Researcher: The target is the NUDIX family ADP-ribose pyrophosphatase YjhB from Aerococcaceae.

Target sequence: MISKIEQIIKAYPARPLGQQHEYAVLLPLIKLRDATHILYEVRGQSISQPGDTSFPGGRIEAGERPIDAARRETMEELHVNADQINIFGAIDYIVRDWAIIYCFVGEILHFNPEEFEANDEVDHLFTVPLDFILANEPIYYNINIEERMSKDFPFERIHRGKDYKFHRNASQVPFYNLGLEPEEQLWGVTANLTHRFAQILLEQQDLLKGKPSQ

Starting binder: FNPHGTPDEKRTQLADIYAKHYLTNMAIYVYRVVKEGKKKGTDKSKRQIAATRKLAAELAADVDVARKAKDPMKIFALFVEYRKKIKEVLQ

Computed backbone of the complex, before any changes:
């Protein structure tokens, strides 16, 4: 019995417990008028979170690597070819109760956001110079998450009952002040990833300053 | 951007950054306005396109003055002002 259990567990590919949806996004860099810009999408009205700012990306499909999902979704949403997308690698990923969001950073070659045609998934684009992001930190606001128990929750079956102290998550949500229109707001997950990218670059400031444009 | 520069160096850098940010996004916005107005093809929409382009050119000129004055907050205020003016033209 135990040796068979050992064989089963050794072959089992461990993964997060639960039904997390997995998403992949690309933080896209473009060259625009002698400067590096980060490209953002404003989501269309016919999809989830309509009007929100996002990076290109979407749901990872069965058997698909996260990097391939990010590339595929970018091609579909921005109408670019695979040879225009040069993904450098991943940065920190986000874990939520219901979702895991992988983030890749890369360059989109030969892309002009001024010529972009809206579609069902993308209402329009905007950009932010990388230097703006490096010079302007976001403001973080607090969100407190409280558990709400079902009416039939069996408190009597846990130690301390209703006085049991569940682990509470306190979250901070970043907001950048871009000074653009209300429909072009950078906050939440997208701002979090933008800020983490900026932090990574600032931690390597000597390398960033001394390196030729790459 | 060098966060360790003198206050004057920081203002110069920020003014250049803000000019780039706001003029780029105004250009993207103006392109969308012009494209939508050409789809309509009316005499009204043609006048709206012309007025929008004129306001964008005025913004670029005012921003250049504010940039040379090392005044990034003025650049932001100018963008907000001209964004409102264009919205009024499109009504």
């Amino acid at each position: 019995m135990i040796s068979k259990i050992e064989q089963i567990i050794k072959a089992y590919p461990a993964r997060p417990l639960g039904q997390q949806h997995e998403y992949a996004v690309l933080l896209p860099l473009i060259k625009l008028r002698d400067a590096t810009h980060i490209l953002y999408e404003v989501r269309g009205q016919s999809i989830s979170q309509p009007g929100d700012t996002s990076f290109p990306g979407g749901r990872i499909e069965a058997g698909e690597r996260p990097i391939d999902a990010a590339r595929r979704e970018t091609m579909e949403e921005l109408h670019v070819n695979a040879d225009q997308i040069n993904i450098f690698g991943a940065i920190d990923y986000i874990v939520r109760d219901w979702a895991i969001i992988y983030c890749f950073v890369g360059e989109i070659l030969h892309f002009n956001p001024e010529e972009f045609e809206a579609n069902d998934e993308v209402d329009h684009l905007f950009t932010v110079p990388l230097d703006f992001i490096l010079a302007n930190e976001p403001i973080y606001y607090n969100i407190n998450i409280e558990e709400r128990m079902s009416k039939d929750f069996p408190f009597e079956r846990i130690h301390r009952g209703k006085d049991y102290k569940f682990h509470r998550n306190a979250s901070q949500v970043p907001f950048y002040n871009l000074g653009l229109e209300p429909e072009e707001q950078l906050w939440g997950v997208t701002a979090n990833l933008t800020h983490r990218f900026a932090q990574i670059l600032l931690e390597q400031q000597d390398l960033l300053k001394g390196k030729p444009s790459q | 951007f060098n966060p360790h520069g003198t206050p004057d160096e920081k203002r110069t850098q920020l003014a250049d950054i803000y000019a780039k940010h706001y003029l780029t996004n105004m250009a993207i916005y103006v392109y969308r306005v012009v494209k939508e107005g050409k789809k309509k093809g009316t005499d009204k929409s043609k006048r709206q396109i012309a007025a929008t382009r004129k306001l964008a050119a005025e913004l670029a000129a005012d921003v250049d003055v504010a940039r040379k004055a090392k005044d990034p907050m003025k650049i932001f205020a100018l963008f907000v002002e001209y964004r409102k003016k264009i919205k009024e033209v499109l009504q």

Modeller: Every structure and outcome here is a computed prediction, with nothing measured in a lab.

Researcher: Is the candidate with glutamine in place of the binder's Arg32 a weaker or stronger partner for the target?

Modeller: Weaker, the prediction suggests. Arg32, on helix 1, rests against the target's His124 and forms a salt bridge with its Glu184. Glutamine trades both for a hydrogen bond to the backbone of target Phe116, apparently a poor exchange. The starting binder remains the parent, the best design so far.

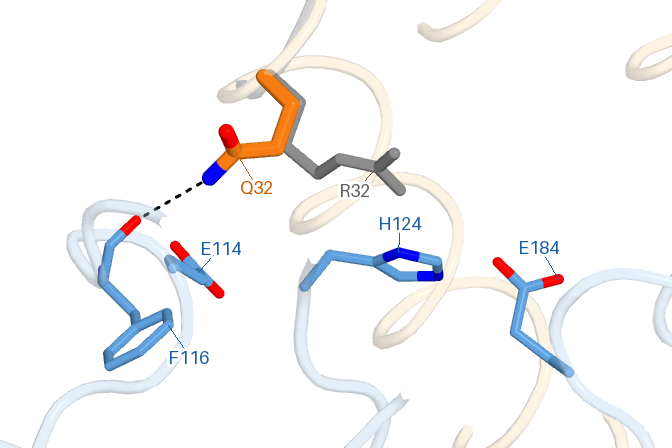
Glutamine in place of Arg32, with the old side chain gray, the new one orange, and target residues including Phe116, His124 and Glu184 blue. Dashes in these pictures mark polar contacts in a single prediction; the discussion ignores those that don't recur across predictions.

Researcher: With isoleucine in place of Phe79, does the binder hold on more tightly?

Modeller: Seemingly not; its predicted grip stays similar, and the parent stands. Phe79, on helix 3, lies against target Leu180, whereas isoleucine only grazes target Gly179. New contacts elsewhere, including a salt bridge from binder Arg83 to target Glu184, may compensate.

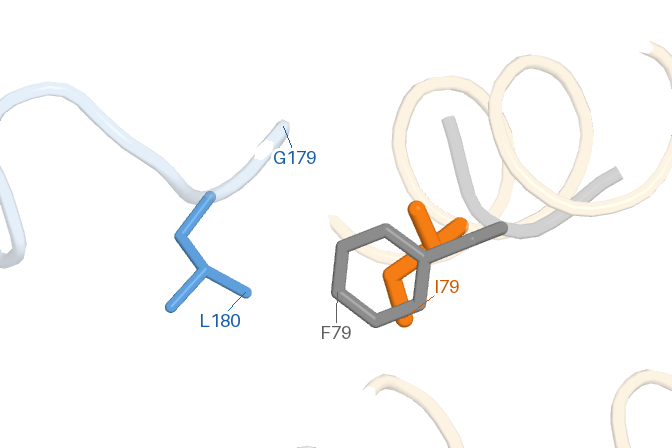
Isoleucine in place of Phe79, with target Gly179 and Leu180.

Researcher: Does tyrosine in place of His21 disrupt the binder's association with the target?

Modeller: Yes, predicted association is severely disrupted. His21, on helix 1, nestles among the target's Val128, Pro129, Phe132 and Leu180 and hydrogen bonds to its Leu178 backbone. The candidate has no reliable bound structure, so it is only an inference that tyrosine is too large for this pocket.

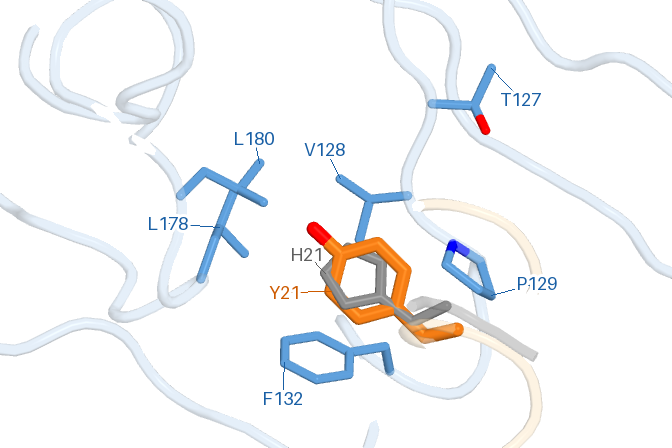
Tyrosine in place of His21, with target Val128, Pro129, Phe132, Leu178 and Leu180.

Researcher: Is it true that tyrosine in place of the binder's Phe1 would leave binding unaffected?

Modeller: Yes, predicted binding is essentially unaffected, and the edit is not kept. Either ring at this loop position leans on target Ala135, so the added hydroxyl seems to contribute little.

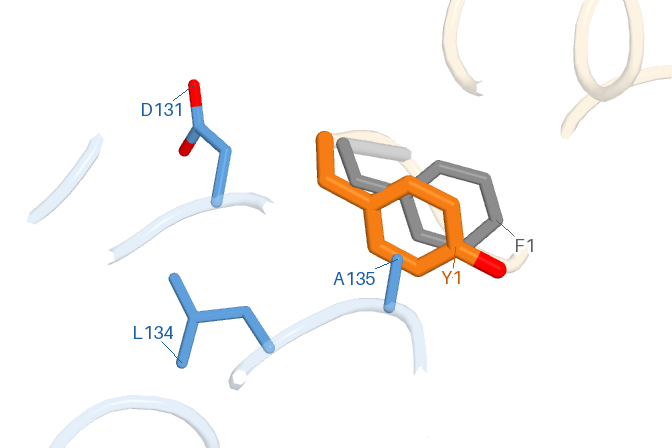
Tyrosine in place of Phe1, with target Asp131, Leu134 and Ala135.

Researcher: Does threonine in place of Arg32 make the binder a weaker or stronger partner?

Modeller: Much weaker, as modelled, and its placement on the target is uncertain. Threonine is probably too short to reach the target's His124 and Glu184 as arginine does, and its branching near the backbone generally suits helices poorly.

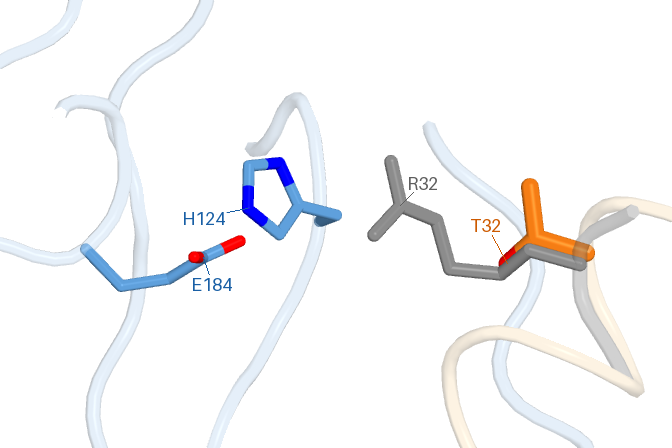
Threonine in place of Arg32, with target His124 and Glu184.

Researcher: Does the candidate with glutamate in place of Tyr22 grip the target more tightly?

Modeller: Seemingly not; its computed grip loosens greatly. Tyr22, on helix 1, hydrogen bonds to the target's Leu178 backbone and covers its Gly179 and Leu180. No dependable arrangement emerges with glutamate, but a negative charge would plausibly sit badly against this largely nonpolar stretch of loop.

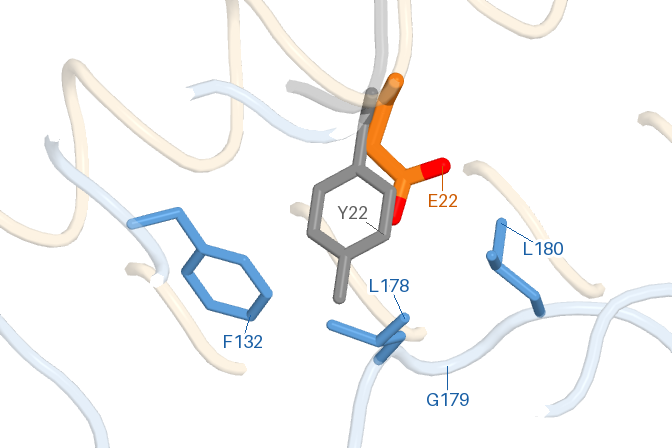
Glutamate in place of Tyr22, with target Leu178, Gly179 and Leu180.

Researcher: Does phenylalanine in place of the binder's Tyr18 disrupt association?

Modeller: Yes, association is predicted to suffer. Tyr18, on helix 1, touches target Phe132 and hydrogen bonds to target Asn136. Phenylalanine keeps the ring and lacks the hydroxyl, which suggests that this polar group matters, though the candidate's complex is too uncertain to show how.

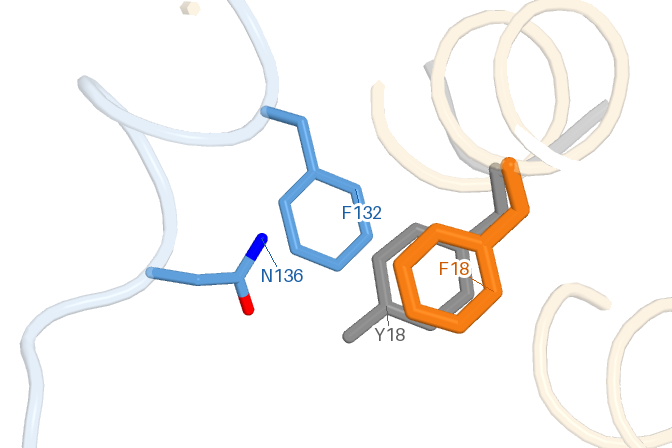
Phenylalanine in place of Tyr18, with target Phe132 and Asn136.

Researcher: Would valine in place of the binder's Ile28 leave binding unaffected?

Modeller: No, binding is expected to drop. Ile28, on helix 1, sits against target Pro113, while valine, one carbon smaller, merely brushes target Glu114. Binder Asn25 also loses its hydrogen bond to the target's Thr127 backbone. A new bond from the binder's Phe1 backbone to target Gln205 apparently cannot repay these losses.

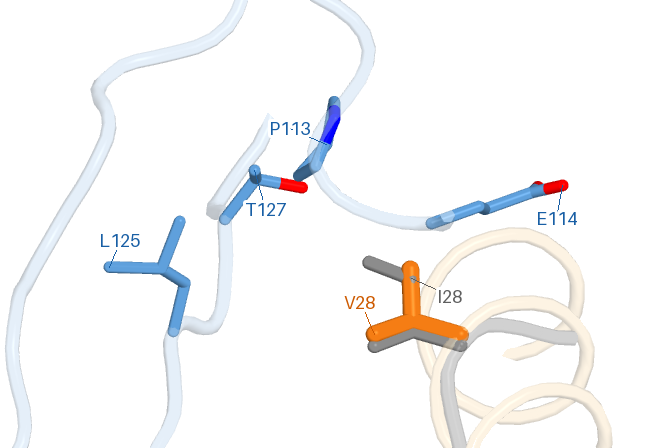
Valine in place of Ile28, with target Pro113, Glu114 and Thr127.

Researcher: Is the candidate with aspartate in place of Lys20 a weaker or stronger partner?

Modeller: Far stronger, by prediction. Lys20, on helix 1, simply rests on the target's Ala35 and Pro129. Aspartate keeps the Pro129 contact, forms a salt bridge with target Arg33 and hydrogen bonds to target His37. Reversing the charge likely turns repulsion from that arginine into attraction.

Elsewhere, binder Thr24 gains a hydrogen bond to target Arg33, the binder's Phe1 backbone bonds to target Asp131, and binder Ala27 meets target Glu114. This candidate becomes the parent.

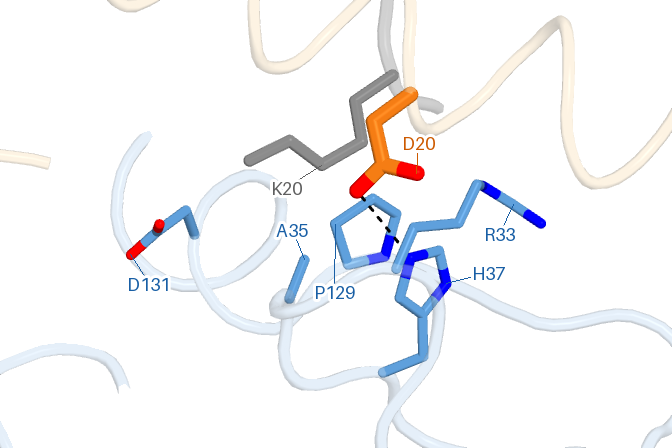
Aspartate in place of Lys20, with target Arg33, Ala35, His37 and Pro129.

Researcher: On this parent, does glutamate in place of His21 tighten the hold?

Modeller: Seemingly not; the modelled hold loosens sharply, leaving no trustworthy bound structure. Glutamate removes the ring that fits among the target's Val128, Pro129, Phe132 and Leu180, and burying a charge among those nonpolar side chains is probably costly.

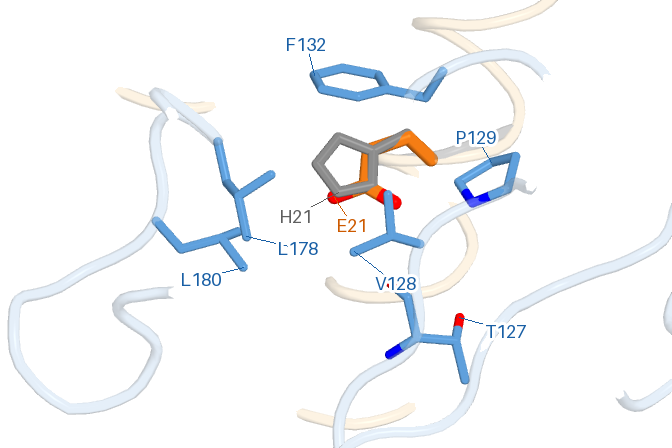
Glutamate in place of His21, with target Val128, Pro129, Phe132, Leu178 and Leu180.

Researcher: Does alanine in place of Tyr22 disrupt the binder's association?

Modeller: Yes, computed association weakens. Alanine makes no lasting contact where tyrosine engages the target's Leu178, Gly179 and Leu180. The binder's His21 also loses touch with target Val128 and Leu180, so tyrosine may help seat its neighbour. Gains elsewhere, such as a hydrogen bond from binder Tyr18 to target Asn136, seem insufficient.

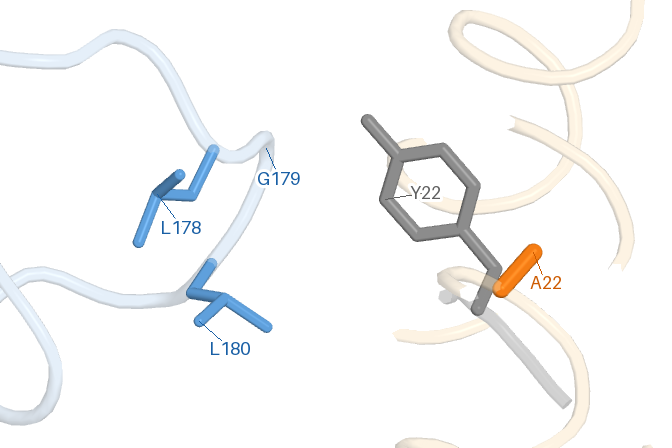
Alanine in place of Tyr22, with target Leu178, Gly179 and Leu180.

Researcher: With Asp20 in the binder, is it true that tyrosine in place of Phe1 would leave binding unaffected?

Modeller: Yes, expected binding is about the same. Both residues touch target Ala135 and bond through their backbone to target Asp131. Tyrosine also leans on Asp131, to no evident benefit, so Phe1 stays.

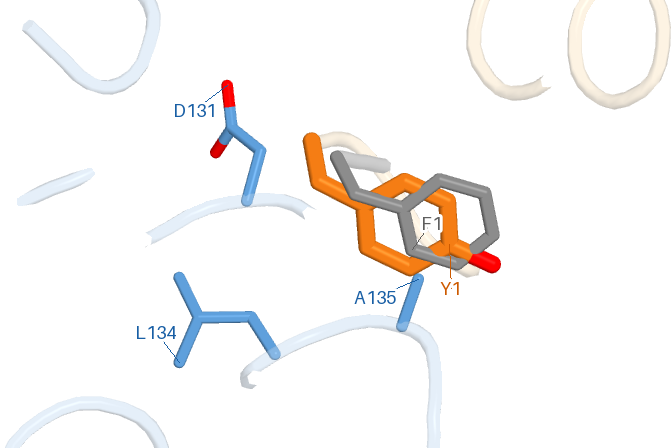
Tyrosine in place of Phe1, with target Asp131, Leu134 and Ala135.

Researcher: Does glycine in place of Arg83 make the binder a weaker or stronger partner?

Modeller: Apparently neither, in the prediction, and the parent is unchanged. Arg83, on helix 3, lies against target Glu181 and forms a salt bridge with it, while glycine has no stable contact. The bridge may be dispensable because binder Lys87 can pair with the same glutamate.

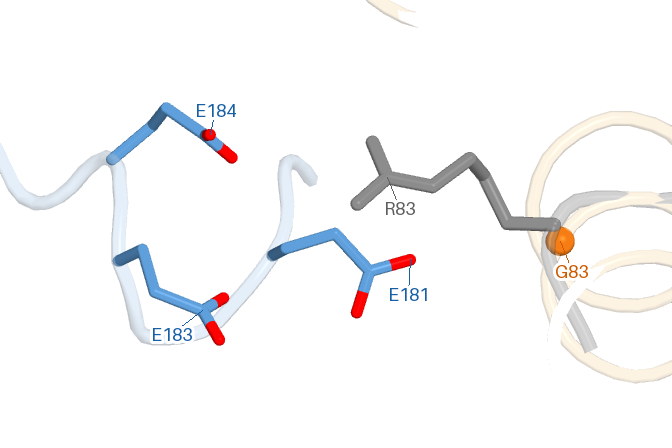
Glycine in place of Arg83, with target Glu181, Glu183 and Glu184.

Researcher: Does isoleucine in place of Phe79 give the Asp20 parent a tighter grip?

Modeller: Seemingly not; its predicted grip loosens. Again, the ring's contact with target Leu180 gives way to a glancing touch on target Gly179. This time no new contacts appear elsewhere, which may be why an edit tolerated in the starting binder has a cost here.

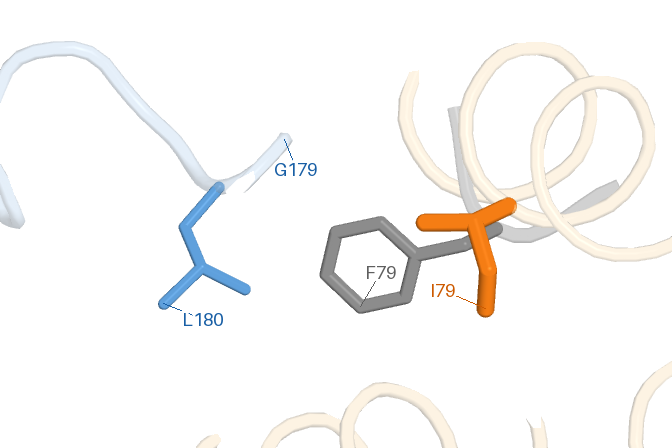
Isoleucine in place of Phe79, with target Gly179 and Leu180.

Researcher: Does tryptophan in place of the binder's His21 disrupt association?

Modeller: Yes, modelled association is badly disrupted, and the binder cannot be placed with confidence. Tryptophan is probably too bulky. With tyrosine and glutamate also faring poorly, the pocket seems to need a compact ring that can hydrogen bond to the target's Leu178 backbone.

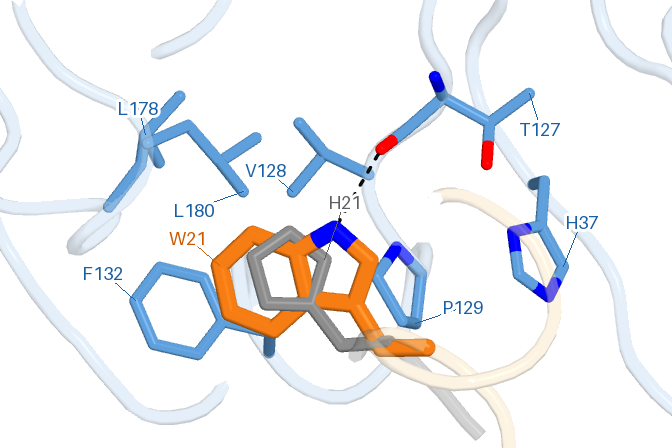
Tryptophan in place of His21, with target Val128, Pro129, Phe132, Leu178 and Leu180.

Researcher: Would tyrosine in place of the binder's Thr24 leave binding unaffected?

Modeller: No, predicted binding drops steeply. Thr24, on helix 1, hydrogen bonds to target Arg33 and touches target His37. Tyrosine instead lies against the target's Leu32 and Arg33, without that bond. The binder's Asp20, Ala27 and Ile28 lose contact with the target's Pro129, Glu114 and Pro113, respectively. The large ring may wedge the helix away, outweighing new polar contacts elsewhere.

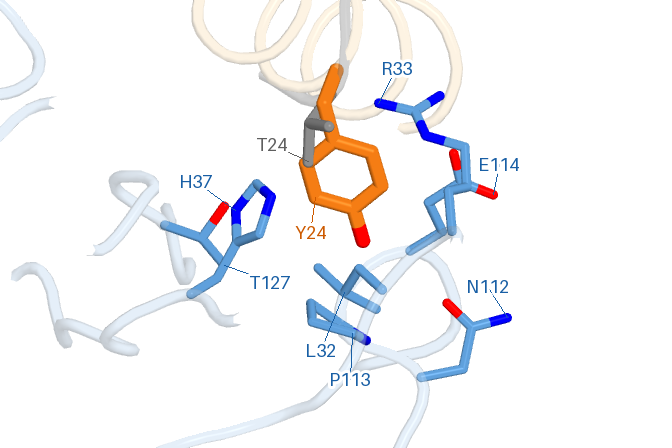
Tyrosine in place of Thr24, with target Leu32, Arg33, His37, Pro113 and Glu114.

Researcher: Is the Asp20 binder a weaker or stronger partner with glutamine in place of Arg32?

Modeller: Weaker, it appears from the prediction. Glutamine again swaps contact with target His124 for a hydrogen bond to the target's Phe116 backbone. In this parent Arg32 shows no salt bridge to target Glu184, so its long reach or its charge near an acidic surface may matter even without one.

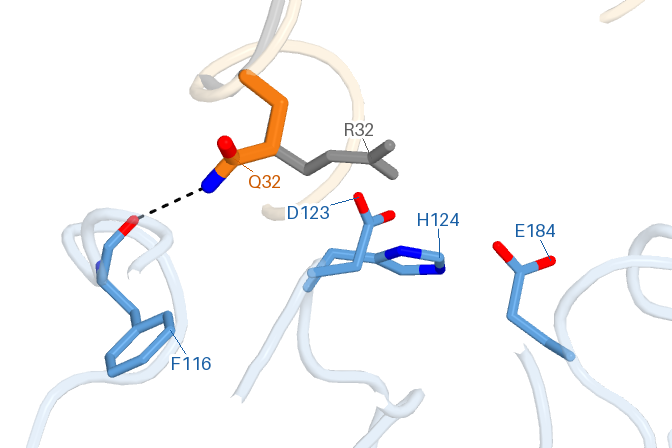
Glutamine in place of Arg32, with target Phe116, His124 and Glu184.

Researcher: Does the candidate with alanine in place of Tyr31 hold on more tightly?

Modeller: Seemingly yes; its predicted hold tightens. Tyr31, on helix 1, rests on the target's Glu114 and Glu115, while alanine touches only Glu114. Binder Ile28 loses its contact with Glu114, but binder Lys35 gains hydrogen bonds to the target backbone at Glu114, Glu115 and Phe116. Removing the ring plausibly makes room for this lysine, one helical turn away. The edit is kept.

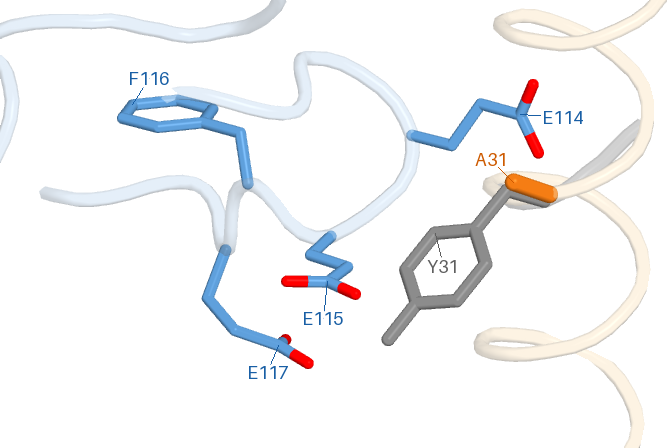
Alanine in place of Tyr31, with target Glu114, Glu115, Phe116 and Glu117.

Researcher: Which design ranks best overall?

Modeller: The one with aspartate in place of Lys20 and alanine in place of Tyr31. Its interface is confidently modelled, and it is predicted to bind far better than the starting binder.

Its sequence: FNPHGTPDEKRTQLADIYADHYLTNMAIYVARVVKEGKKKGTDKSKRQIAATRKLAAELAADVDVARKAKDPMKIFALFVEYRKKIKEVLQ

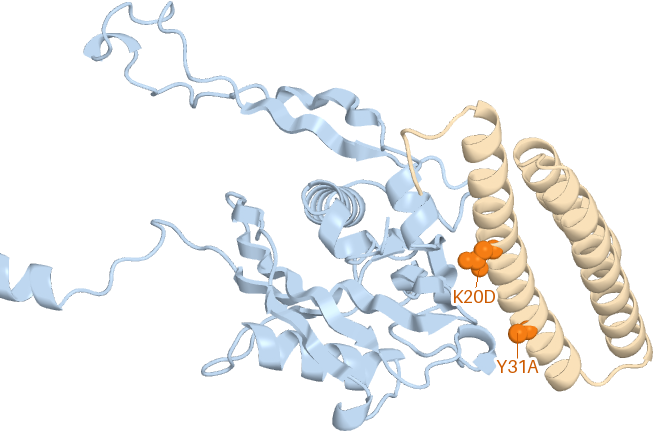
The whole final complex, with the target pale blue, the binder pale orange, and the binder's Asp20 and Ala31 side chains as orange spheres.

Researcher: What does this target want from a binder?

Modeller: The predictions favor an interface carried by binder helix 1. At its centre, they favor histidine at 21 in the target's nonpolar pocket, tyrosine at 22 against the target loop from Leu178 to Leu180, and tyrosine at 18 beside target Phe132. Facing the target's Arg33 and His37, they favor a negative charge at 20 and a small polar side chain at 24. Further along, they prefer isoleucine at 28 on target Pro113, arginine at 32 by target His124, and a small residue at 31, which seems to let binder Lys35 reach the target backbone.

On helix 3, phenylalanine is the safer choice at 79, while Arg83 appears dispensable. Binder position 1 accepts phenylalanine or tyrosine. The predictions argue against larger rings at 21, glutamate at 21 or 22, a bulky ring at 24, lysine at 20, removing the hydroxyl at 18, and smaller side chains at 22, 28 or 32.